# Side-chain replacements in a minibinder against a bacterial DUF4325 domain-containing protein

Target sequence: MDEVKVNIFSIVGQEDCTLPEDGDKVYKTIQKILNENKKASLSFLHVNKLTTAFLNNAIGKLYGEFDENKIKESLSVQDLSDSGKVRLKRVTTNAKNYFKNPEQIRASIQEILGEDDGE

Starting binder sequence: QEEEEDEEIDLDDEEFFLFDAKFNDLPDAFDALVFDLTEVINEGKADEKNIKEFKRLFKKLKKKFDENGIKIDDDEFEIVEELLEKIKKMNKK

Predicted starting complex, target first:
């Protein structure tokens, strides 16, 4: 299987990867690679800041389009800090759960906030 | 022998499911709510009612973080506030 290196810093054009719009650029690159049946190797080299909103659109959104096994076989990540790895793992887990049942996610959040009447 | 033993993320870790099911961690709840927000925006369903509900929930989460002394990156809340304000302006037009 051919492998394509995806340099996130080069796609975003800066060290701060915080905006969902920039996440969409990364998503489009990964989407093209996976649709060509190639492996995408994402590099976070030179990335200074990451937000959940960026990662949601860059990577999390893939779980709404591609099945989990396709992503597992075709996507790898490099140069991510330990805190970045924790955040990415939360993003991918939340994405899987969201696309199964979006309303359950909101209900679970309301429960943890101690809300009984769901206003 | 591959020199490139890249750290692959285990996307099927069952221990992670246990945390998600209960949201025993306020940062996990925050991240999940951000995902909900970004997908509502991506699906074009960010109407005024949804925006008000998201603002309310994020405000409660921030209060819970403060009450429990839990640190979160200022950029995370800043981006959420920017997203909500941008959508509010778009809906007004």
């Amino acid at each position: 299987m051919d492998e394509v290196k995806v340099n996130i810093f080069s796609i975003v054009g800066q060290e701060d990867c915080t905006l969902p719009e920039d996440g969409d650029k990364v998503y489009k690159t990964i989407q093209k690679i996976l649709n060509e049946n190639k492996k995408a190797s994402l590099s976070f080299l030179h990335v200074n800041k990451l937000t959940t909103a960026f990662l949601n659109n860059a990577i999390g959104k893939l779980y709404g389009e591609f099945d989990e096994n396709k992503i597992k076989e075709s996507l790898s990540v490099q140069d991510l800090s330990d805190s970045g790895k924790v955040r990415l793992k939360r993003v991918t887990t939340n994405a899987k759960n969201y696309f199964k049942n979006p309303e359950q996610i909101r209900a679970s959040i309301q429960e943890i906030l101690g809300e009984d009447d769901g206003e | 022998q591959e020199e490139e033993e890249d750290e692959e993320i285990d996307l099927d870790d069952e221990e992670f499911f246990l945390f998600d099911a209960k949201f025993n961690d306020l940062p996990d709840a925050f991240d999940a709510l951000v995902f909900d927000l970004t997908e509502v925006i991506n699906e074009g369903k960010a109407d005024e009612k949804n925006i008000k509900e998201f603002k309310r929930l994020f405000k409660k989460l921030k209060k819970k973080f403060d009450e429990n002394g839990i640190k979160i990156d200022d950029d995370e809340f800043e981006i959420v506030e920017e997203l909500l304000e941008k959508i509010k302006k778009m809906n007004k037009k």

All structures here are computer models, and every effect on binding is predicted from them rather than measured.

## Lysine 64 to arginine, leucine 83 to tyrosine

Incorporating Arg64 and Tyr83 into the binder is predicted to reduce affinity. Arg64, in helix 3, keeps the contact with target Leu113 and adds a hydrogen bond to the Ile112 backbone. Tyr83, in helix 4, lies against target Pro20 as leucine did. However, the binder shifts and its Glu76 loses hydrogen bonding to target Thr52, which may outweigh the gain. The starting sequence remains the working design.

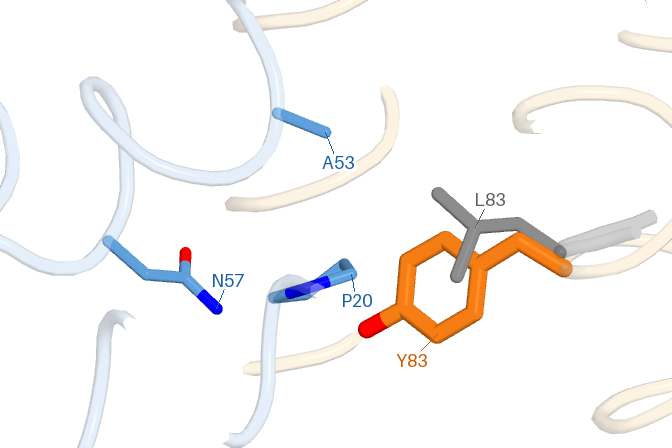
Leucine 83 to tyrosine near target Pro20, with the old side chain gray, the new one orange and target residues blue. The close-ups each come from a single predicted structure, whose polar contacts are dashed; the text goes by what most predictions agree on, which may be fewer bonds.

## Aspartate 75 to tryptophan, glutamate 76 to glutamine, isoleucine 79 to valine

With Trp75, Gln76 and Val79 in helix 4, the candidate is predicted to be a better binder than the working design. Trp75 gives up a salt bridge to target Lys49 but rests against both Lys49 and Thr51. Gln76 trades a salt bridge with target Arg87 for a hydrogen bond, and bonds to the backbone of Leu50 as well as Thr52. Val79 moves from target Thr18 to Thr51 and Ala53.

An amide can both donate and accept hydrogen bonds, which may suit this exposed backbone, although the replacements cannot be credited separately. All three are carried forward.

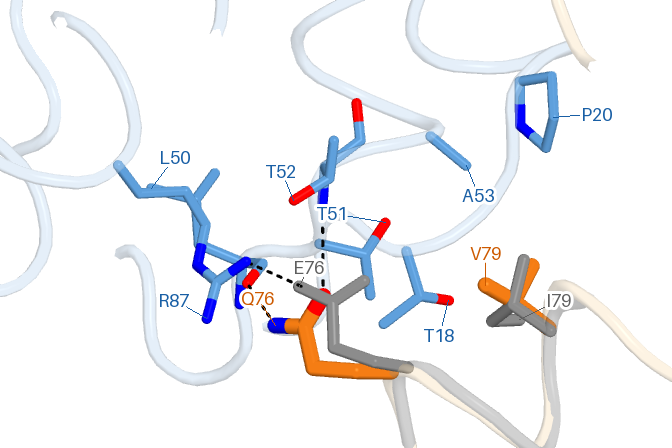
Glutamate 76 to glutamine and isoleucine 79 to valine, with target Thr18, Leu50, Thr51, Thr52, Ala53 and Arg87.

## Phenylalanine 16 to tryptophan, alanine 21 to isoleucine

Introducing Trp16 and Ile21 sharply lowers predicted affinity. Phe16, in helix 1, only grazes target Thr93, and Ala21, in a loop, has no lasting contact. The candidate cannot be placed reliably on the target, so its contacts offer no explanation. It is discarded.

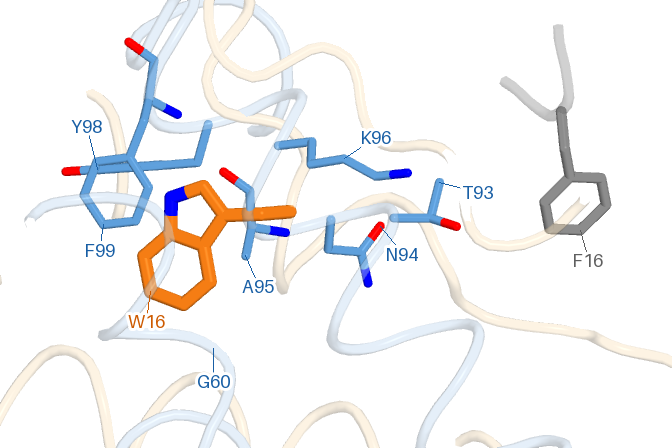
Phenylalanine 16 to tryptophan, overlaid on the working design's pose near target Thr93 and Lys96.

## Phenylalanine 16 to tryptophan, alanine 21 to isoleucine, threonine 38 to glutamine

Predicted binding with Trp16, Ile21 and Gln38 is much weaker than the working design's. Thr38, in helix 2, sits against target Ala53 and hydrogen-bonds to Asn56. Again no dependable arrangement emerges. Because the other two replacements do this on their own, the effect of Gln38 remains unknown.

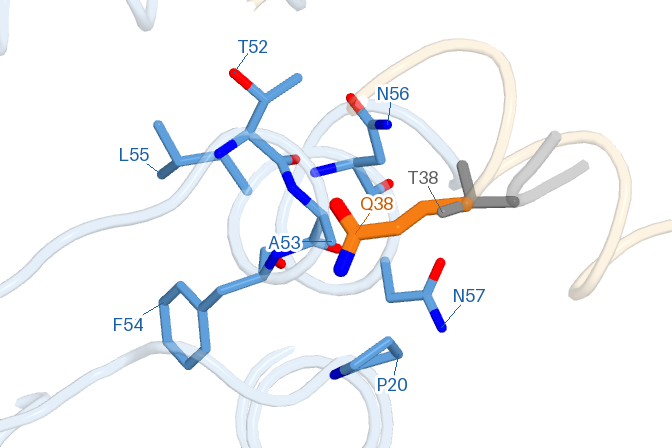
Threonine 38 to glutamine, overlaid on the working design's pose near target Ala53 and Asn56.

## Glutamine 1 to serine, glutamate 2 to leucine, alanine 32 to lysine

Consider Ser1, Leu2 and Lys32, which together worsen modelled binding greatly. The terminal positions make no steady contact before or after. In helix 2, Ala32 only brushes target Asn94 and Ile105, whereas the longer lysine lies against both and reaches Ile109. The binder shifts, however, and its Asp28 loses a salt bridge to target Arg90. The cause is unclear, and nothing is retained.

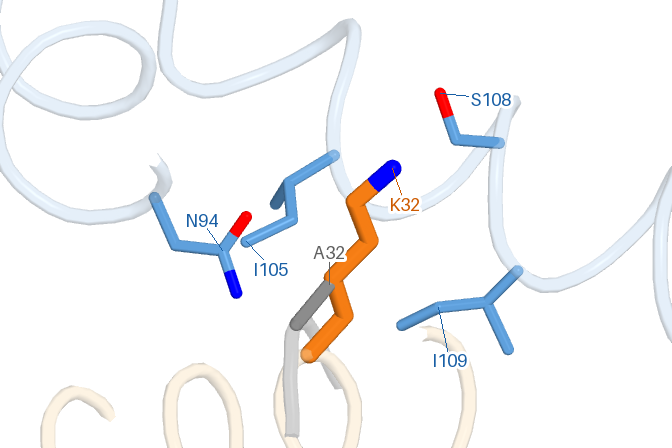
Alanine 32 to lysine, with target Asn94, Ile105, Ser108 and Ile109.

## Asparagine 42 to leucine, arginine 56 to lysine

Placing Leu42 and Lys56 in the binder greatly weakens predicted binding. Leu42, in helix 2, still touches target Lys61 but cannot make asparagine's hydrogen bond to Asn57. Lys56, in helix 3, loses arginine's marginal contact with target Gln110 and Glu115, and the binder moves. The missing hydrogen bond is a plausible cause, and the working design stands.

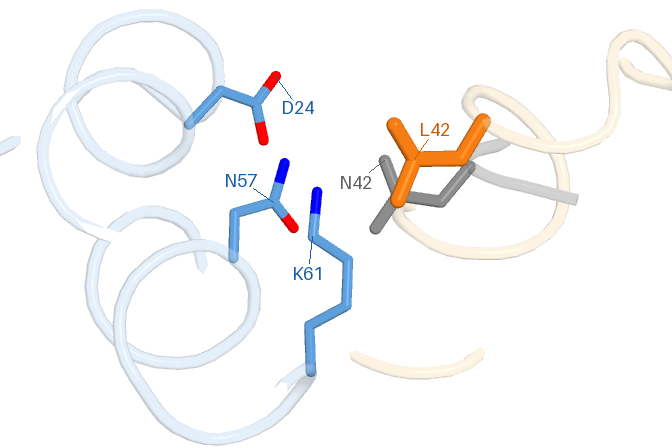
Asparagine 42 to leucine, with target Asn57 and Lys61.

## Glutamate 7 to arginine, aspartate 36 to histidine

Incorporating Arg7 and His36 is expected to reduce affinity substantially. Arg7, in a loop, loses glutamate's contact with target Lys85. His36, in helix 2, touches target Tyr98 and Arg106 but lacks the negative charge for aspartate's salt bridge to Arg106. The binder shifts, and its Asn50 also stops hydrogen-bonding to that arginine. Both replacements remove an acid beside a target base, which may explain the decline.

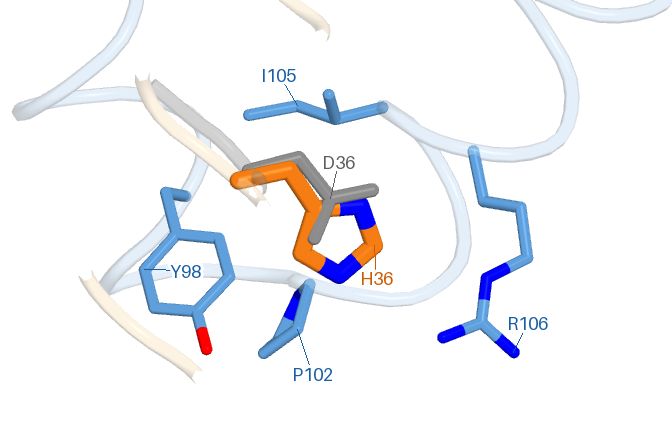
Aspartate 36 to histidine, with target Tyr98, Ile105 and Arg106.

## Aspartate 6 to threonine, valine 34 to histidine

The candidate with Thr6 and His34 is likely a far poorer binder than the working design, according to the prediction. Thr6, in a loop, firms up a faint contact with target Gln78. Val34, in helix 2, fits against target Thr52 and Ala53 and makes a backbone hydrogen bond to Asn56, but histidine keeps only the Ala53 contact. A larger, polar ring probably suits this site poorly.

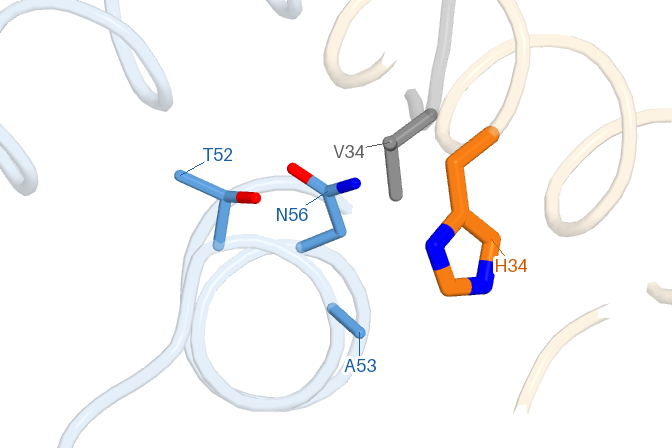
Valine 34 to histidine, with target Thr52, Ala53 and Asn56.

## Aspartate 25 to glutamate, leucine 33 to phenylalanine, asparagine 42 to leucine

Introducing Glu25, Phe33 and Leu42 lowers computed affinity markedly. Loop position 25 exchanges a glancing contact with target Arg90 for one with Ile112. In helix 2, Phe33 scarcely reaches target Ile109, which leucine packs against, and Leu42 again forfeits the hydrogen bond to Asn57. That recurring loss suggests a need for asparagine, though neither candidate isolates it.

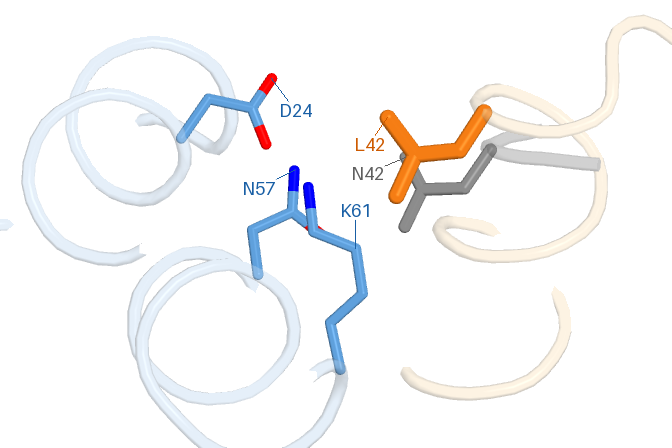
Asparagine 42 to leucine in this candidate, beside target Asn57 and Lys61.

## Aspartate 31 to methionine, glutamate 53 to leucine, lysine 59 to asparagine

Binding with Met31, Leu53 and Asn59 is predicted to be far weaker. Asp31, in helix 2, hydrogen-bonds to target Thr52 and forms salt bridges with Arg87 and Arg90. In helix 3, Glu53 hydrogen-bonds to target Gln110, while Lys59 makes no regular contact. The candidate's placement is uncertain, but nonpolar methionine and leucine could not sustain those bonds. The working design is kept.

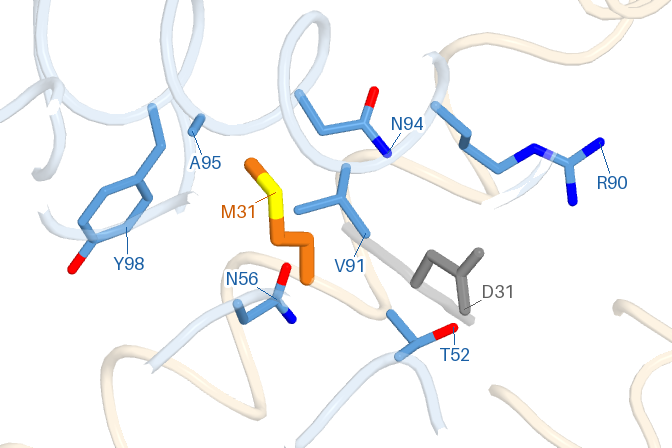
Aspartate 31 to methionine, with target Thr52 and Arg90.

## Alanine 32 to lysine, glutamate 39 to methionine

Consider Lys32 and Met39, both in helix 2, which improve predicted binding. As the binder resettles, Lys32 goes beyond alanine's light contacts, hydrogen-bonding to target Asn94 and lying along Ile105, Ser108 and Ile109. Met39 keeps glutamate's contact with target Tyr98, leaves Phe99 and gains Asn56 and Lys61.

A flexible, uncharged side chain may fit better beside the aromatic ring. Lys32 also appeared in a much poorer candidate, so its value seems to depend on context. The pair is carried into the working design.

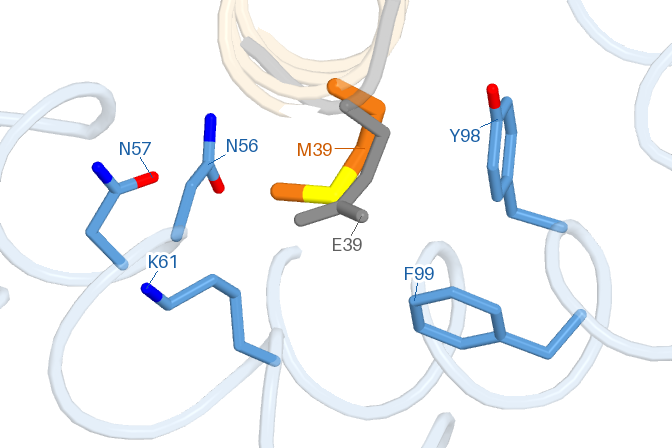
Glutamate 39 to methionine, with target Asn56, Lys61, Tyr98 and Phe99.

## Aspartate 6 to asparagine, glutamine 76 to glutamate

Placing Asn6 and Glu76 in the binder weakens modelled binding. Position 6 has no persistent contact either way. Glu76 restores the salt bridge to target Arg87 but loses glutamine's hydrogen bonds to the Leu50 and Thr52 backbone, while binder Val79 leaves target Thr51 and Ala53. Backbone recognition appears to matter more here than charge pairing, and Gln76 stays.

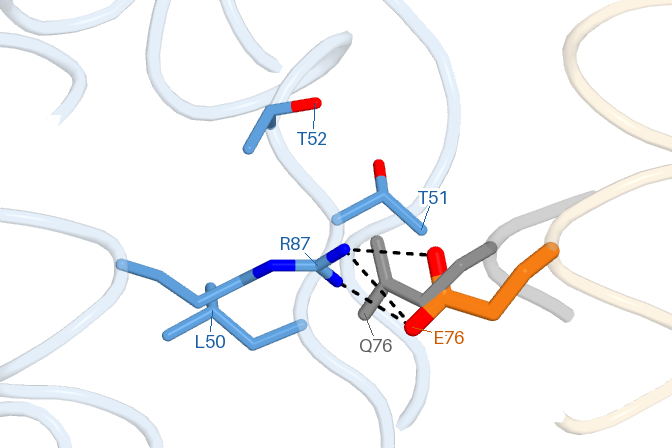
Glutamine 76 to glutamate, with target Leu50, Thr51, Thr52 and Arg87.

## Glutamate 15 to valine, lysine 64 to tyrosine, leucine 83 to threonine

Incorporating Val15, Tyr64 and Thr83 is predicted to reduce affinity severely. Glu15, in helix 1, has no stable contact, whereas Lys64 rests on target Leu113 and Leu83 on Pro20. Disturbing those nonpolar contacts may be costly, but without a trustworthy model of the complex the cause stays open.

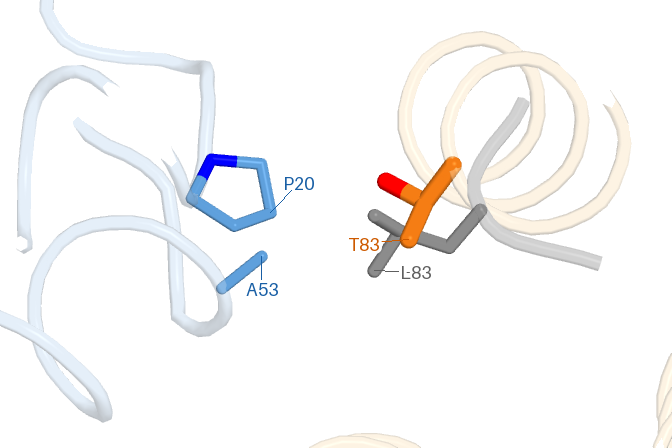
Leucine 83 to threonine, with target Pro20 and Ala53.

## Glutamate 7 to serine, aspartate 36 to glutamate

With Ser7 and Glu36, the candidate is predicted to be on par with the working design. Position 7 goes from no steady contact to skimming target Val77 and Gln78. Glu36 preserves aspartate's contact with target Ile105 and its salt bridge to Arg106, although binder Asn50 and Phe54 disengage from that arginine. Set beside the histidine candidate, this suggests that charge matters more than length. Neither replacement is adopted.

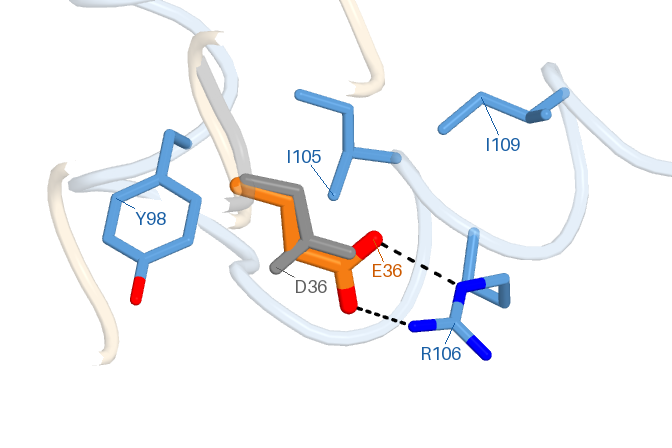
Aspartate 36 to glutamate, with target Ile105 and Arg106.

## Phenylalanine 16 to tryptophan, tryptophan 75 to aspartate

Introducing Trp16 and Asp75 lowers expected affinity steeply. Trp16 reaches target Lys89, where phenylalanine has no steady contact, and Asp75 swaps packing against target Lys49 for a salt bridge. Binder Val34 and Met39 meanwhile lose their interactions with target Asn56. Every candidate containing Trp16 fares much worse, so the decline cannot be assigned to Asp75 alone.

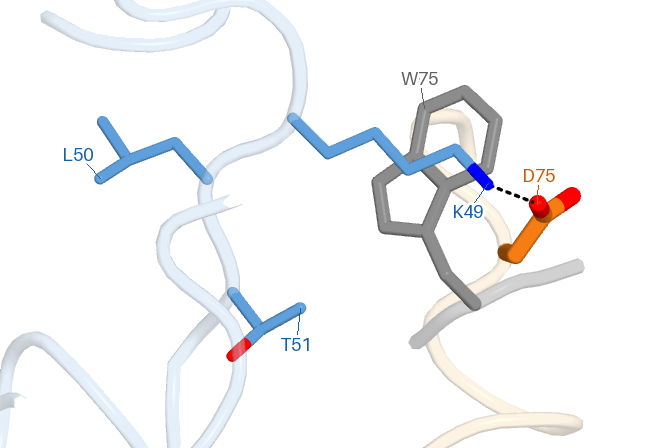
Tryptophan 75 to aspartate, with target Lys49, Leu50 and Thr51.

## Phenylalanine 17 to glutamate, leucine 57 to glutamine

Computed binding with Glu17 and Gln57 is weaker. Position 17, in helix 1, stays clear of the target. In helix 3, Leu57 lies against target Ile109, whereas Gln57 meets Ile112, and in the shifted complex binder Lys32 leaves target Ile105 and Ser108. A polar amide is probably a poorer match for this hydrophobic surface.

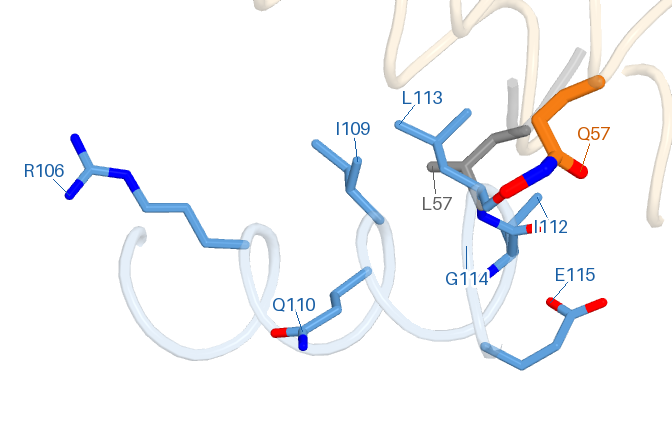
Leucine 57 to glutamine, with target Ile109, Ile112 and Leu113.

## Phenylalanine 23 to leucine, lysine 60 to glutamate, lysine 64 to arginine

Consider Leu23, Glu60 and Arg64, which worsen predicted binding considerably. Loop position 23 gains only a faint contact with target Arg90. In helix 3, Glu60 loses lysine's salt bridge to target Glu115 and most of its contact with Leu113, while Arg64 keeps touching Leu113 and adds a hydrogen bond to its backbone. The binder shifts, and its Asp36 parts from target Arg106. Charge reversal near an acidic residue is a likely contributor, and the working design is unchanged.

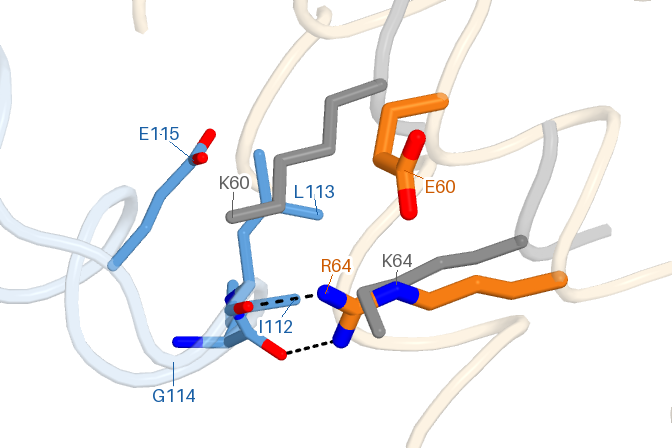
Lysine 60 to glutamate and lysine 64 to arginine, with target Leu113 and Glu115.

## The final design and what the target favors

The best design carries Lys32, Met39, Trp75, Gln76 and Val79. Its interface is modelled with confidence, and it is predicted to bind far better than the starting design.

Final binder sequence: QEEEEDEEIDLDDEEFFLFDAKFNDLPDAFDKLVFDLTMVINEGKADEKNIKEFKRLFKKLKKKFDENGIKIDDWQFEVVEELLEKIKKMNKK

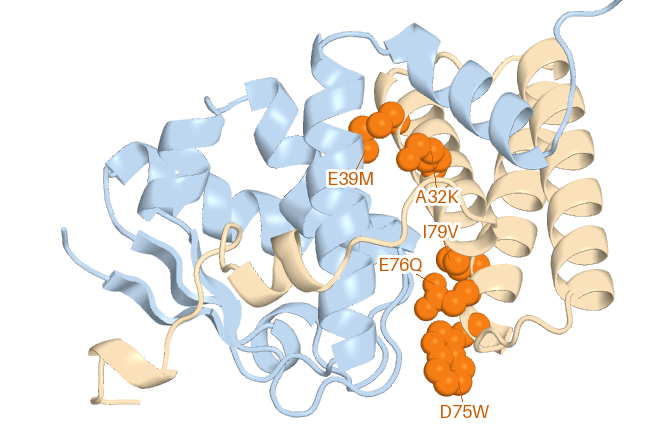
The final complex, with the target pale blue, the binder pale orange and side chains that differ from the start as orange spheres.

Since replacements are tested in groups, preferences at single positions are inferences. Helix 2 carries the core of the interface. There the predictions favor acids at 31 and 36, facing target Arg87, Arg90 and Arg106, and aliphatic residues at 33 and 34, against Ile109 and Ala53. Binder Phe35 and Met39 cover target Tyr98, while Thr38 and Asn42 hydrogen-bond to target Asn56 and Asn57. Lysine at 32, reaching target Asn94, is favored alongside Met39.

In helix 3, the predictions favor leucine at 57 against target Ile109, a positive charge at 60 beside Glu115, and lysine at 64 along Leu113. In helix 4, they favor an amide at 76 for the target's Leu50 and Thr52 backbone, with Trp75, Val79 and Leu83 providing packing.

The models discourage removing the charges at 31, 36 and 60, losing the hydrogen bond at 42, and placing larger rings at 16, 33 or 34. They also argue against trading the contacts of Gln76 or Trp75 for a salt bridge.